The target was an NYN domain-containing protein from unclassified Verrucomicrobiota.

Target sequence, possibly a single domain of the protein: MRYEAAHLLVDGYSIIYAWPPLRAALRRNLEGARDRLVAALTPIQDATGIRVTIVFDSRHGSRVSAGELPAGVDVVFTRKGMTADGWIERVVARAGTPAQFLAATNDHAEATMVRSLGGQVITAEELQDWLESETDAVRRTVVRLRENDHERFLRGDG

Starting nanobody, numbered sequentially along the chain: EVQLVESGGGLVQAGGSLRLSCAASGSTSSIVSRRWYRQAPGKQRELVASINSRGSIFYVDSVKGRFTISRDNAENTLYLQMNSLKPEDTAVYYCWDLGGYSDDPVYWGQGTQVTVSS

In silico complex, binder last:
Amino acid sequence: MRYEAAHLLVDGYSIIYAWPPLRAALRRNLEGARDRLVAALTPIQDATGIRVTIVFDSRHGSRVSAGELPAGVDVVFTRKGMTADGWIERVVARAGTPAQFLAATNDHAEATMVRSLGGQVITAEELQDWLESETDAVRRTVVRLRENDHERFLRGDG
Amino acid sequence: EVQLVESGGGLVQAGGSLRLSCAASGSTSSIVSRRWYRQAPGKQRELVASINSRGSIFYVDSVKGRFTISRDNAENTLYLQMNSLKPEDTAVYYCWDLGGYSDDPVYWGQGTQVTVSS
């Protein structure tokens, strides 16, 4: 396993701003950009079993359009006056085992505070690389399965 | 219930110093993080410095080496010593307190004006 953690805490807007397709989507539709981020992180949970919590501050809205989130993926909108980095810092600070948490952010202050509390940190670039590697692995598996099903269908399997 | 009150702001010449204080009335039994933010006219509020419950400190690059955050837990007071002040440090400075309980609100002070003249 590439990272030794049980729980990925994602500073949602920090990642959206760091990933050009999501940053572009954010300018058009905040809910849509959030939905795309949620969908993009599912392969990590599927492949690794690591719980994913994506944290947004509520200044820019408080909704994702999906009615049901994938198992092991949660979205948190912070209360008015709370920021995503504050929420993440509090979670790590209160944990009995802070090392279980991997915080995804490009904010240097957030990263410094999380590490000092015993948590782990991954940058938006590192998260993107990790996600792409897990997505490629899942996609290749699906392609092989589709090829097997396609050959079986063409042969008239009953 | 917690109230945060900043003091120590004022008008100072470039190169001068100020010490900001943030007194907390009431208390939480657990403080995760304490921060100073500032907001210049027409700009968004920005982080200046923070200190967490383990004593780890962060400064933004623009104030490193010039500003010092510290705290006095016995007096429930947060400090910001600002040296070598520049006109671009002109802003309203706010303190910020994050309690450790899951239902604690974030606490903000009312702000104190710092004006640095050239």
């Amino acid at each position: 396993m590439r990272y030794e953690a049980a729980h990925l805490l994602v500073d949602g807007y920090s990642i959206i701003y760091a990933w050009p397709p999501l940053r572009a989507a954010l300018r058009r539709n905040l809910e849509g950009a959030r939905d795309r981020l949620v969908a993009a992180l599912t392969p990590i949970q599927d492949a690794t079993g690591i719980r994913v919590t994506i944290v947004f501050d509520s200044r820019h809205g408080s909704r994702v359009s999906a009615g049901e989130l994938p198992a092991g993926v949660d979205v948190v909108f912070t209360r008015k006056g709370m920021t995503a980095d504050g929420w993440i810092e509090r979670v790590v600070a209160r944990a009995g085992t802070p090392a279980q948490f991997l915080a995804a952010t490009n904010d240097h202050a957030e990263a410094t505070m999380v590490r000092s509390l015993g948590g782990q940190v991954i940058t938006a670039e590192e998260l993107q690389d990790w996600l792409e590697s897990e997505t490629d692995a899942v996609r290749r598996t699906v392609v092989r399965l589709r090829e097997n099903d396609h050959e079986r269908f063409l042969r008239g399997d009953g | 219930e917690v109230q945060l009150v900043e003091s120590g702001g004022g008008l100072v010449q470039a190169g001068g110093s100020l010490r900001l204080s943030c007194a907390a009335s009431g208390s939480t039994s657990s403080i995760v993080s304490r921060r100073w933010y500032r907001q210049a006219p027409g700009k968004q509020r920005e982080l200046v410095a923070s200190i967490n419950s383990r004593g780890s400190i962060f400064y933004v690059d623009s104030v490193k080496g010039r500003f010092t955050i510290s705290r006095d837990n016995a007096e429930n007071t947060l400090y910001l010593q600002m040296n070598s002040l520049k006109p671009e440090d002109t802003a309203v400075y706010y303190c910020w307190d994050l309690g450790g309980y899951s239902d604690d609100p974030v606490y903000w002070g009312q702000g104190t004006q710092v004006t640095v003249s050239s």

None of these binders was made or assayed, and all structures and binding effects are predictions.

The first mutant changed aspartate 103 to leucine in the nanobody's CDR3, and predicted binding stayed about the same. Asp103 had used its backbone to hydrogen-bond to the target's Arg79, which Leu103 only grazed. Neither that bond nor the negative charge appeared to matter much. The starting design remained the reference.

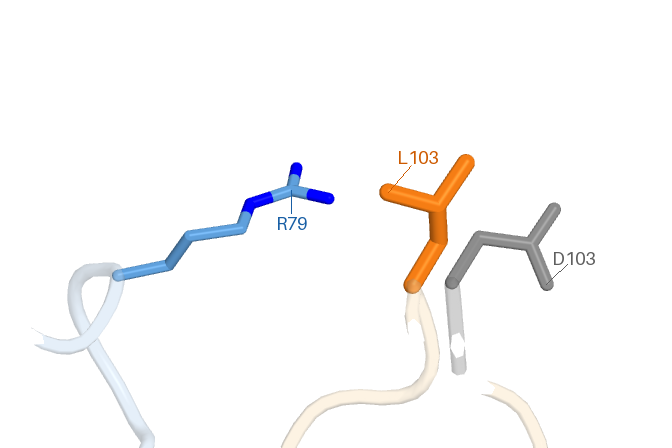
Aspartate 103 to leucine beside Arg79, with the old side chain gray, the new one orange and the target's residues blue. Here and below, any dashes link polar atoms that lie close in one sampled model; only those that persist from model to model count as bonds in the text.

Changing tyrosine 101 to phenylalanine, also in CDR3, made no real difference to the modelled interaction. Tyr101's backbone hydrogen bond to the target's Arg90 gave way to a faint contact. The bond and the ring's hydroxyl both seemed dispensable here, and the reference was unchanged.

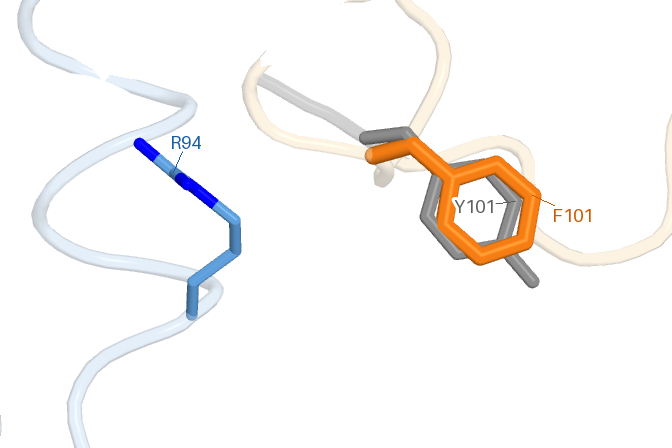
Tyrosine 101 to phenylalanine, shown with the target's Arg94.

In CDR2, phenylalanine 58 to tyrosine was predicted to bind better. Both rings packed against the target's helical His108, Ala109 and Thr112. A hydroxyl may suit this partly polar patch, but no new hydrogen bond appeared to explain the gain. This mutant became the reference.

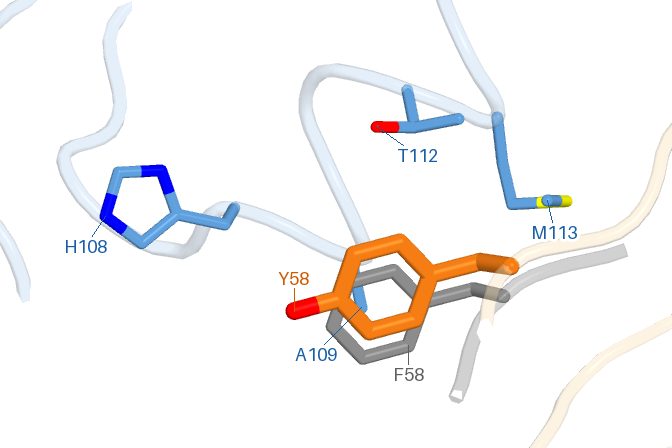
Phenylalanine 58 to tyrosine, with the target's His108, Ala109, Thr112 and Met113.

The next mutant combined serine 33 to arginine, serine 56 to asparagine and tryptophan 96 to tyrosine. It scored far below the reference and could not be placed reliably on the target. Ser33 in CDR1 had hydrogen-bonded to the target's Glu89, while Ser56 and Trp96 had made little steady contact. Arginine might have been too long for that spot despite its complementary charge, but the three effects could not be separated. All were dropped.

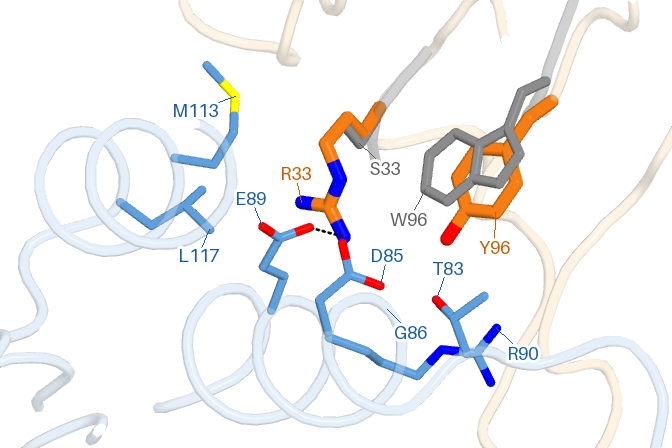
Serine 33 to arginine and tryptophan 96 to tyrosine, near target residues including Asp85, Glu89 and Arg90.

With tyrosine 58 to lysine, tyrosine 101 to leucine and proline 105 to glycine, the modelled interaction became much weaker, and no dependable binding arrangement emerged. The mutant gave up the ring lying on the target's His108, Ala109 and Thr112, and also replaced a proline that probably stiffened CDR3. Either could have contributed, as could the change at 101, whose backbone had bonded to the target's Arg90. The reference stood.

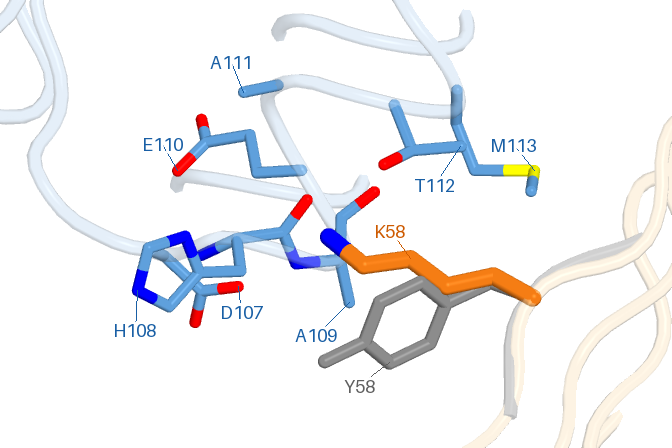
Tyrosine 58 to lysine, laid onto the earlier design's pose, beside target residues Asp107 through Met113.

Serine 102 to glycine in CDR3 was expected to enhance affinity. The backbone hydrogen bond to the target's Arg90 survived, and the surroundings adjusted. The binder's Ser30 and Tyr101 gained contacts with target Arg94, Val32 took over from Leu98 in packing on target Glu89, and Tyr101 lost its bond to Arg90. Glycine permits backbone angles that serine disfavors, which may have let the loop settle more comfortably. The change was carried into a new reference.

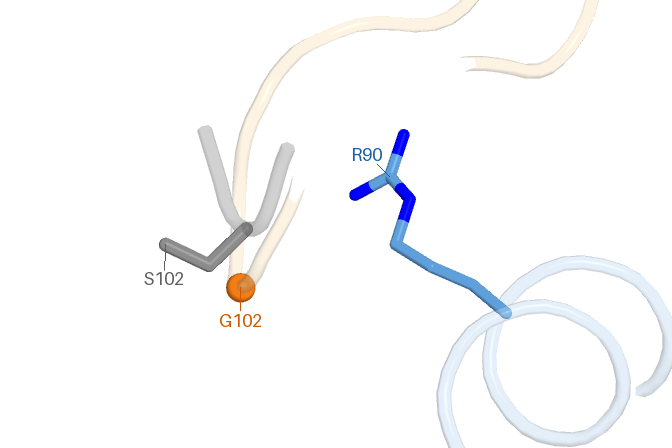
Serine 102 to glycine, next to the target's Arg90.

Glycine 100 to aspartate was predicted to bind much worse. Asp100 kept the backbone hydrogen bond to the target's Arg94 and added both a salt bridge to it and a backbone bond to target Arg90. However, the binder's Ser30 and Tyr101 lost their contacts with Arg94, and Asp104 lost its bond to Arg90. A side chain here probably disturbed the loop's fit by more than the charge pairing repaid, so Gly100 was kept.

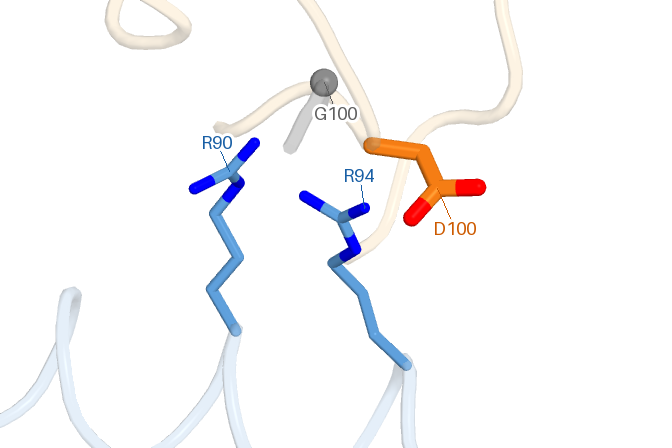
Glycine 100 to aspartate, with the target's Arg90 and Arg94.

Serine 50 to asparagine, tyrosine 58 to arginine and glycine 100 to asparagine together scored far below the reference, leaving the complex uncertain. Ser50 had only brushed the target's Met113, but the other changes removed the packing ring at 58 and the glycine beside target Arg94. The result was consistent with a need for both, without isolating either. The mutant was set aside.

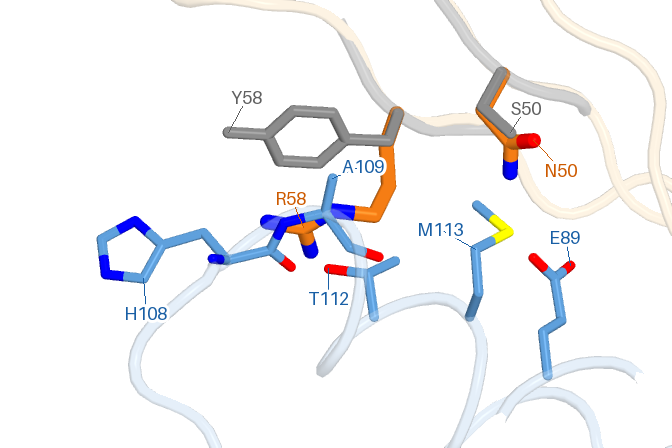
Tyrosine 58 to arginine and serine 50 to asparagine, laid onto the earlier design's pose near the target's Glu89, His108, Thr112 and Met113.

A mutant carrying valine 32 to isoleucine, arginine 54 to glycine and proline 105 to glycine was expected to reduce affinity sharply, and it found no convincing position on the target. Val32 had packed on the target's Glu89, Arg90 and Ala93. Arg54 had lain against target Leu117 and bonded to the backbone of Ser116, and Pro105's backbone had bonded to Arg90. Crowding, lost packing and looser loops were all plausible causes. None of the changes was kept.

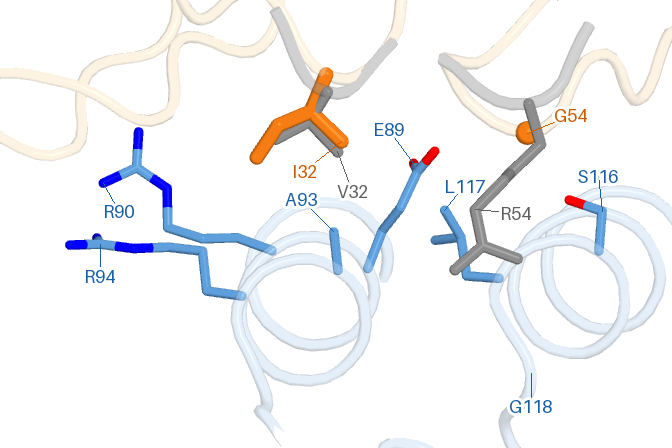
Valine 32 to isoleucine and arginine 54 to glycine, with target residues including Glu89, Ala93, Ser116 and Leu117.

Isoleucine 57 to threonine, glycine 99 to tyrosine and valine 106 to alanine made the modelled interaction stronger. Thr57 stayed at the fringe, and Tyr99 kept the backbone hydrogen bond to the target's Arg90. Ala106 still packed on target Met82, though no longer on Gly81. Nearby, the binder's Trp96 gained a bond to the Gly81 backbone, Gly100 bonded to Arg90 and Pro105 packed on Met82, while the recently gained contacts of Ser30, Val32 and Tyr101 disappeared. CDR3 seemed to have reseated, although no single change could be credited. All three entered the reference.

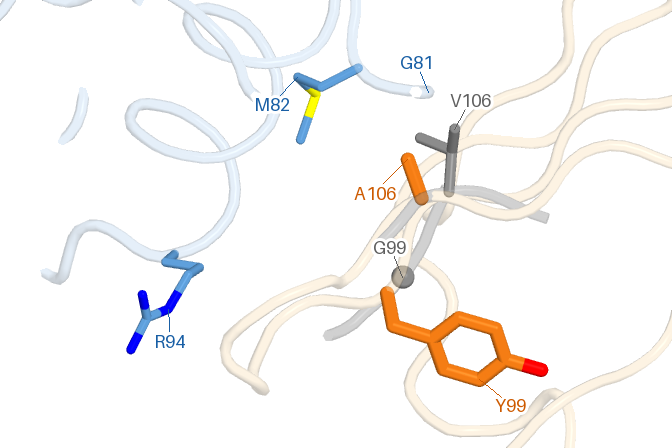
Valine 106 to alanine and glycine 99 to tyrosine, with the target's Gly81, Met82 and Arg94.

Serine 33 to threonine scored far below this reference. Thr33 made the same hydrogen bond to the target's Glu89, so the contacts did not explain the loss. The added methyl group may have been awkward in a tight space, and serine was retained.

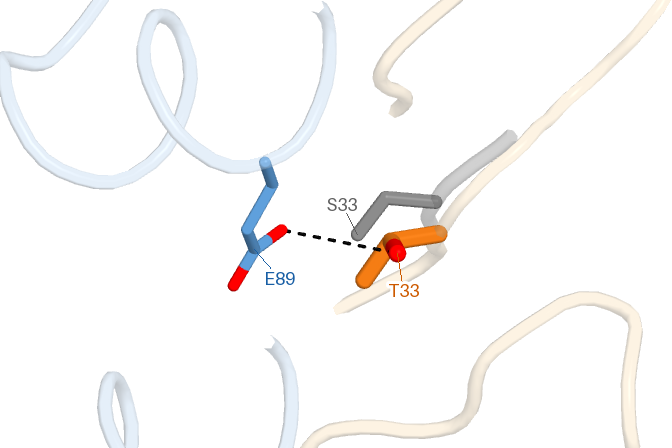
Serine 33 to threonine, beside the target's Glu89.

Arginine 35 to valine, arginine 54 to serine and tyrosine 58 to leucine were together predicted to bind worse. Gone were Arg35's salt bridges to the target's Asp85 and Glu89, Arg54's hold on Ser116 and Leu117, and Tyr58's packing around Ala109. The nanobody moved to another surface, where Leu58 packed on target Gln45, Gly49 and Arg51. Losing these anchors at once probably left too little to hold the original site. The reference did not change.

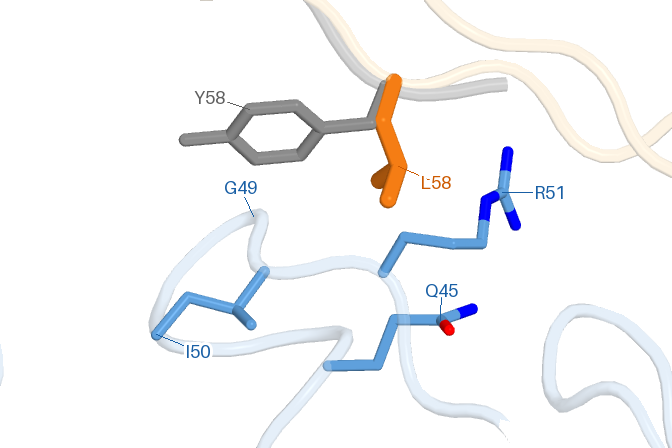
Tyrosine 58 to leucine, with the old binder laid onto the new pose near the target's Gln45, Gly49, Ile50 and Arg51.

The modelled interaction weakened greatly with arginine 35 to lysine, serine 50 to arginine and alanine 106 to asparagine, and the binder's placement became unreliable. The changes altered the partner of the target's Asp85 and Glu89, put a long charged chain near its Met113, and set a polar amide where alanine had packed on its Met82. Any of these might have hurt, and the mutant was discarded.

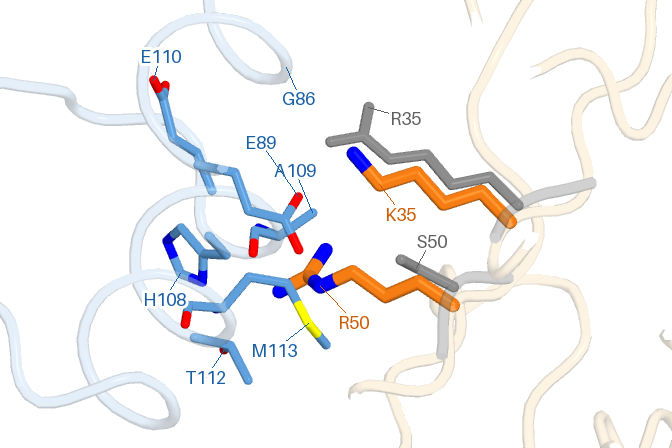
Arginine 35 to lysine and serine 50 to arginine, laid onto the earlier design's pose, with target residues including Glu89, Glu110 and Met113.

Changing glycine 102 back to serine was expected to reduce affinity greatly. The binder shifted, and Ser102 made no steady contact in place of glycine's backbone bond to the target's Arg90. The binder's Tyr99 and Gly100 also lost their bonds to Arg90, and Pro105 came off target Met82. This supported the inference that the loop's fit relied on Gly102, which stayed.

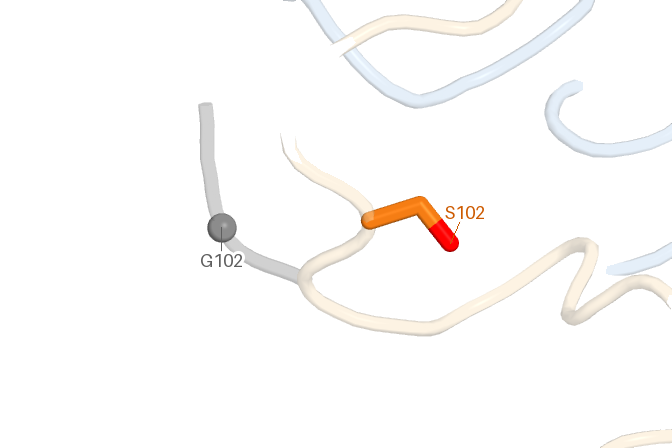
Glycine 102 to serine, with the old binder laid onto the new pose and no target residue close enough to draw.

On its own, arginine 35 to lysine was predicted to bind far worse. Lys35 still formed salt bridges with the target's Asp85 and Glu89, but the binder's Gly100 and Gly102 lost their backbone bonds to target Arg90. Charge alone was apparently not enough, and arginine's broad, flat guanidinium group may have fixed the binder's position more precisely. Arg35 remained in the reference.

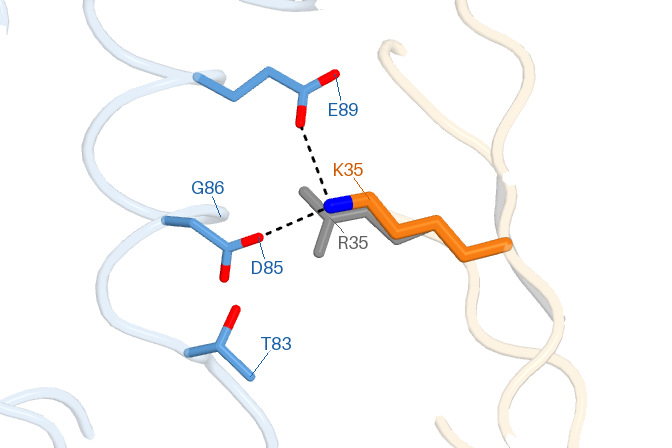
Arginine 35 to lysine, with the target's Thr83, Asp85, Gly86 and Glu89.

Leucine 98 to lysine in CDR3 scored far below the reference and yielded no trustworthy complex. Leu98 had nestled against the target's Met82, Gly86 and Arg90. Lysine would have put a positive charge in a largely nonpolar spot beside an arginine, a likely reason for the loss. Leucine was kept.

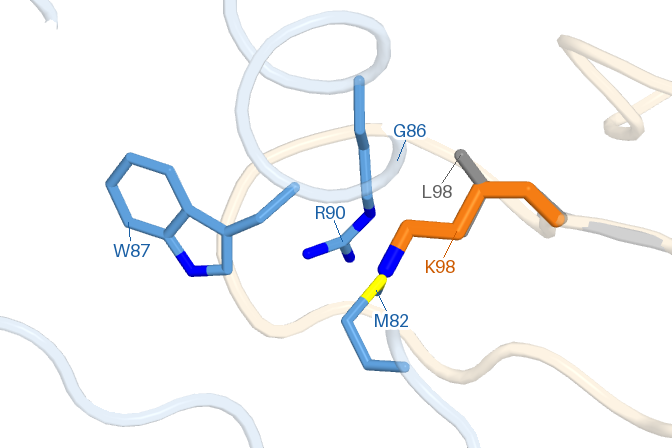
Leucine 98 to lysine, laid onto the earlier design's pose among the target's Met82, Gly86, Trp87 and Arg90.

Serine 56 to proline in CDR2 made the modelled interaction weaker. Pro56 packed on the target's Ser116, which serine had only grazed, and the binder's Asn52 gained packing on target Leu117. These additions did not account for the outcome, though proline may have strained the loop's backbone. The change was not adopted.

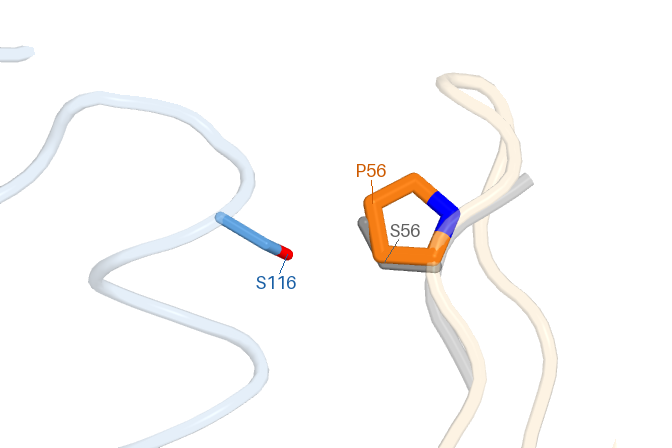
Serine 56 to proline, next to the target's Ser116.

Tyrosine 99 to glutamine was expected to reduce affinity substantially. Gln99 kept the backbone bond to the target's Arg90, and the binder's Asp104 gained one. However, Gly100 lost its bond to Arg90, and Pro105 no longer packed on that residue or on target Met82. Since Tyr99 bound through its backbone, its ring may have helped indirectly by shaping CDR3. The reference was retained.

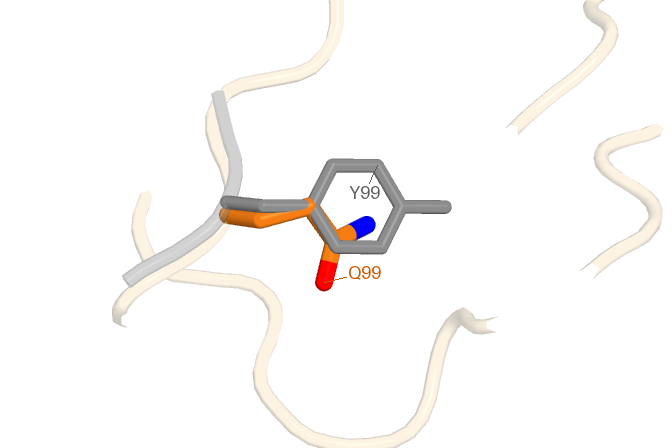
Tyrosine 99 to glutamine, with no target residue close enough to draw.

The best design overall carried isoleucine 57 to threonine, phenylalanine 58 to tyrosine, glycine 99 to tyrosine, serine 102 to glycine and valine 106 to alanine. It was predicted to bind far better than the starting nanobody, with a confidently modelled interface.

Final sequence: EVQLVESGGGLVQAGGSLRLSCAASGSTSSIVSRRWYRQAPGKQRELVASINSRGSTYYVDSVKGRFTISRDNAENTLYLQMNSLKPEDTAVYYCWDLYGYGDDPAYWGQGTQVTVSS

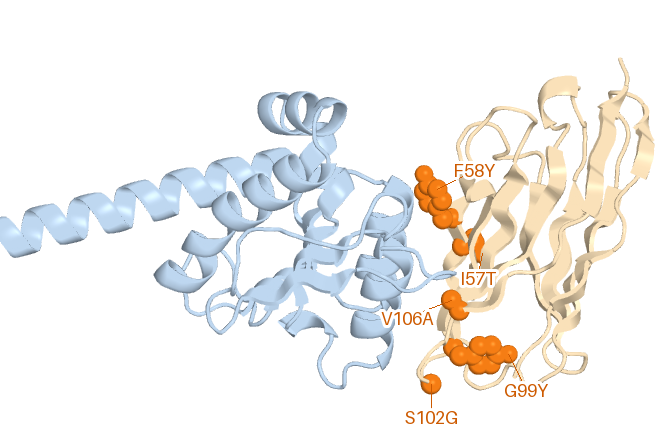
The whole final complex, with the target pale blue, the binder pale orange and the side chains that differ from the start as orange spheres.

For this target, the predictions favored a CDR3 that presented its backbone to Arg90 and Arg94, with tyrosine at binder position 99 and glycines at 100 and 102. They favored nonpolar packing around the target's Met82, supplied by Leu98, Pro105 and Ala106, although only the leucine was examined alone. The target's acidic Asp85 and Glu89 were best met by arginine at binder position 35, with a small serine at 33 bonding to Glu89. On the helix bearing target His108, Ala109 and Thr112, tyrosine at binder position 58 was preferred to phenylalanine, while the binder's Asn52 and Arg54 covered target Met113, Ser116 and Leu117.

The predictions disfavored a charge at binder position 98, added side chains at 100 or 102, glutamine at 99 and proline at 56. Even the conservative swaps to threonine at 33 and lysine at 35 were costly, whereas positions 101 and 103 tolerated the single changes tried. An extra salt bridge or packing contact did not ensure better predicted binding, and the fit of the CDR3 backbone against the target's Arg90 appeared to matter more.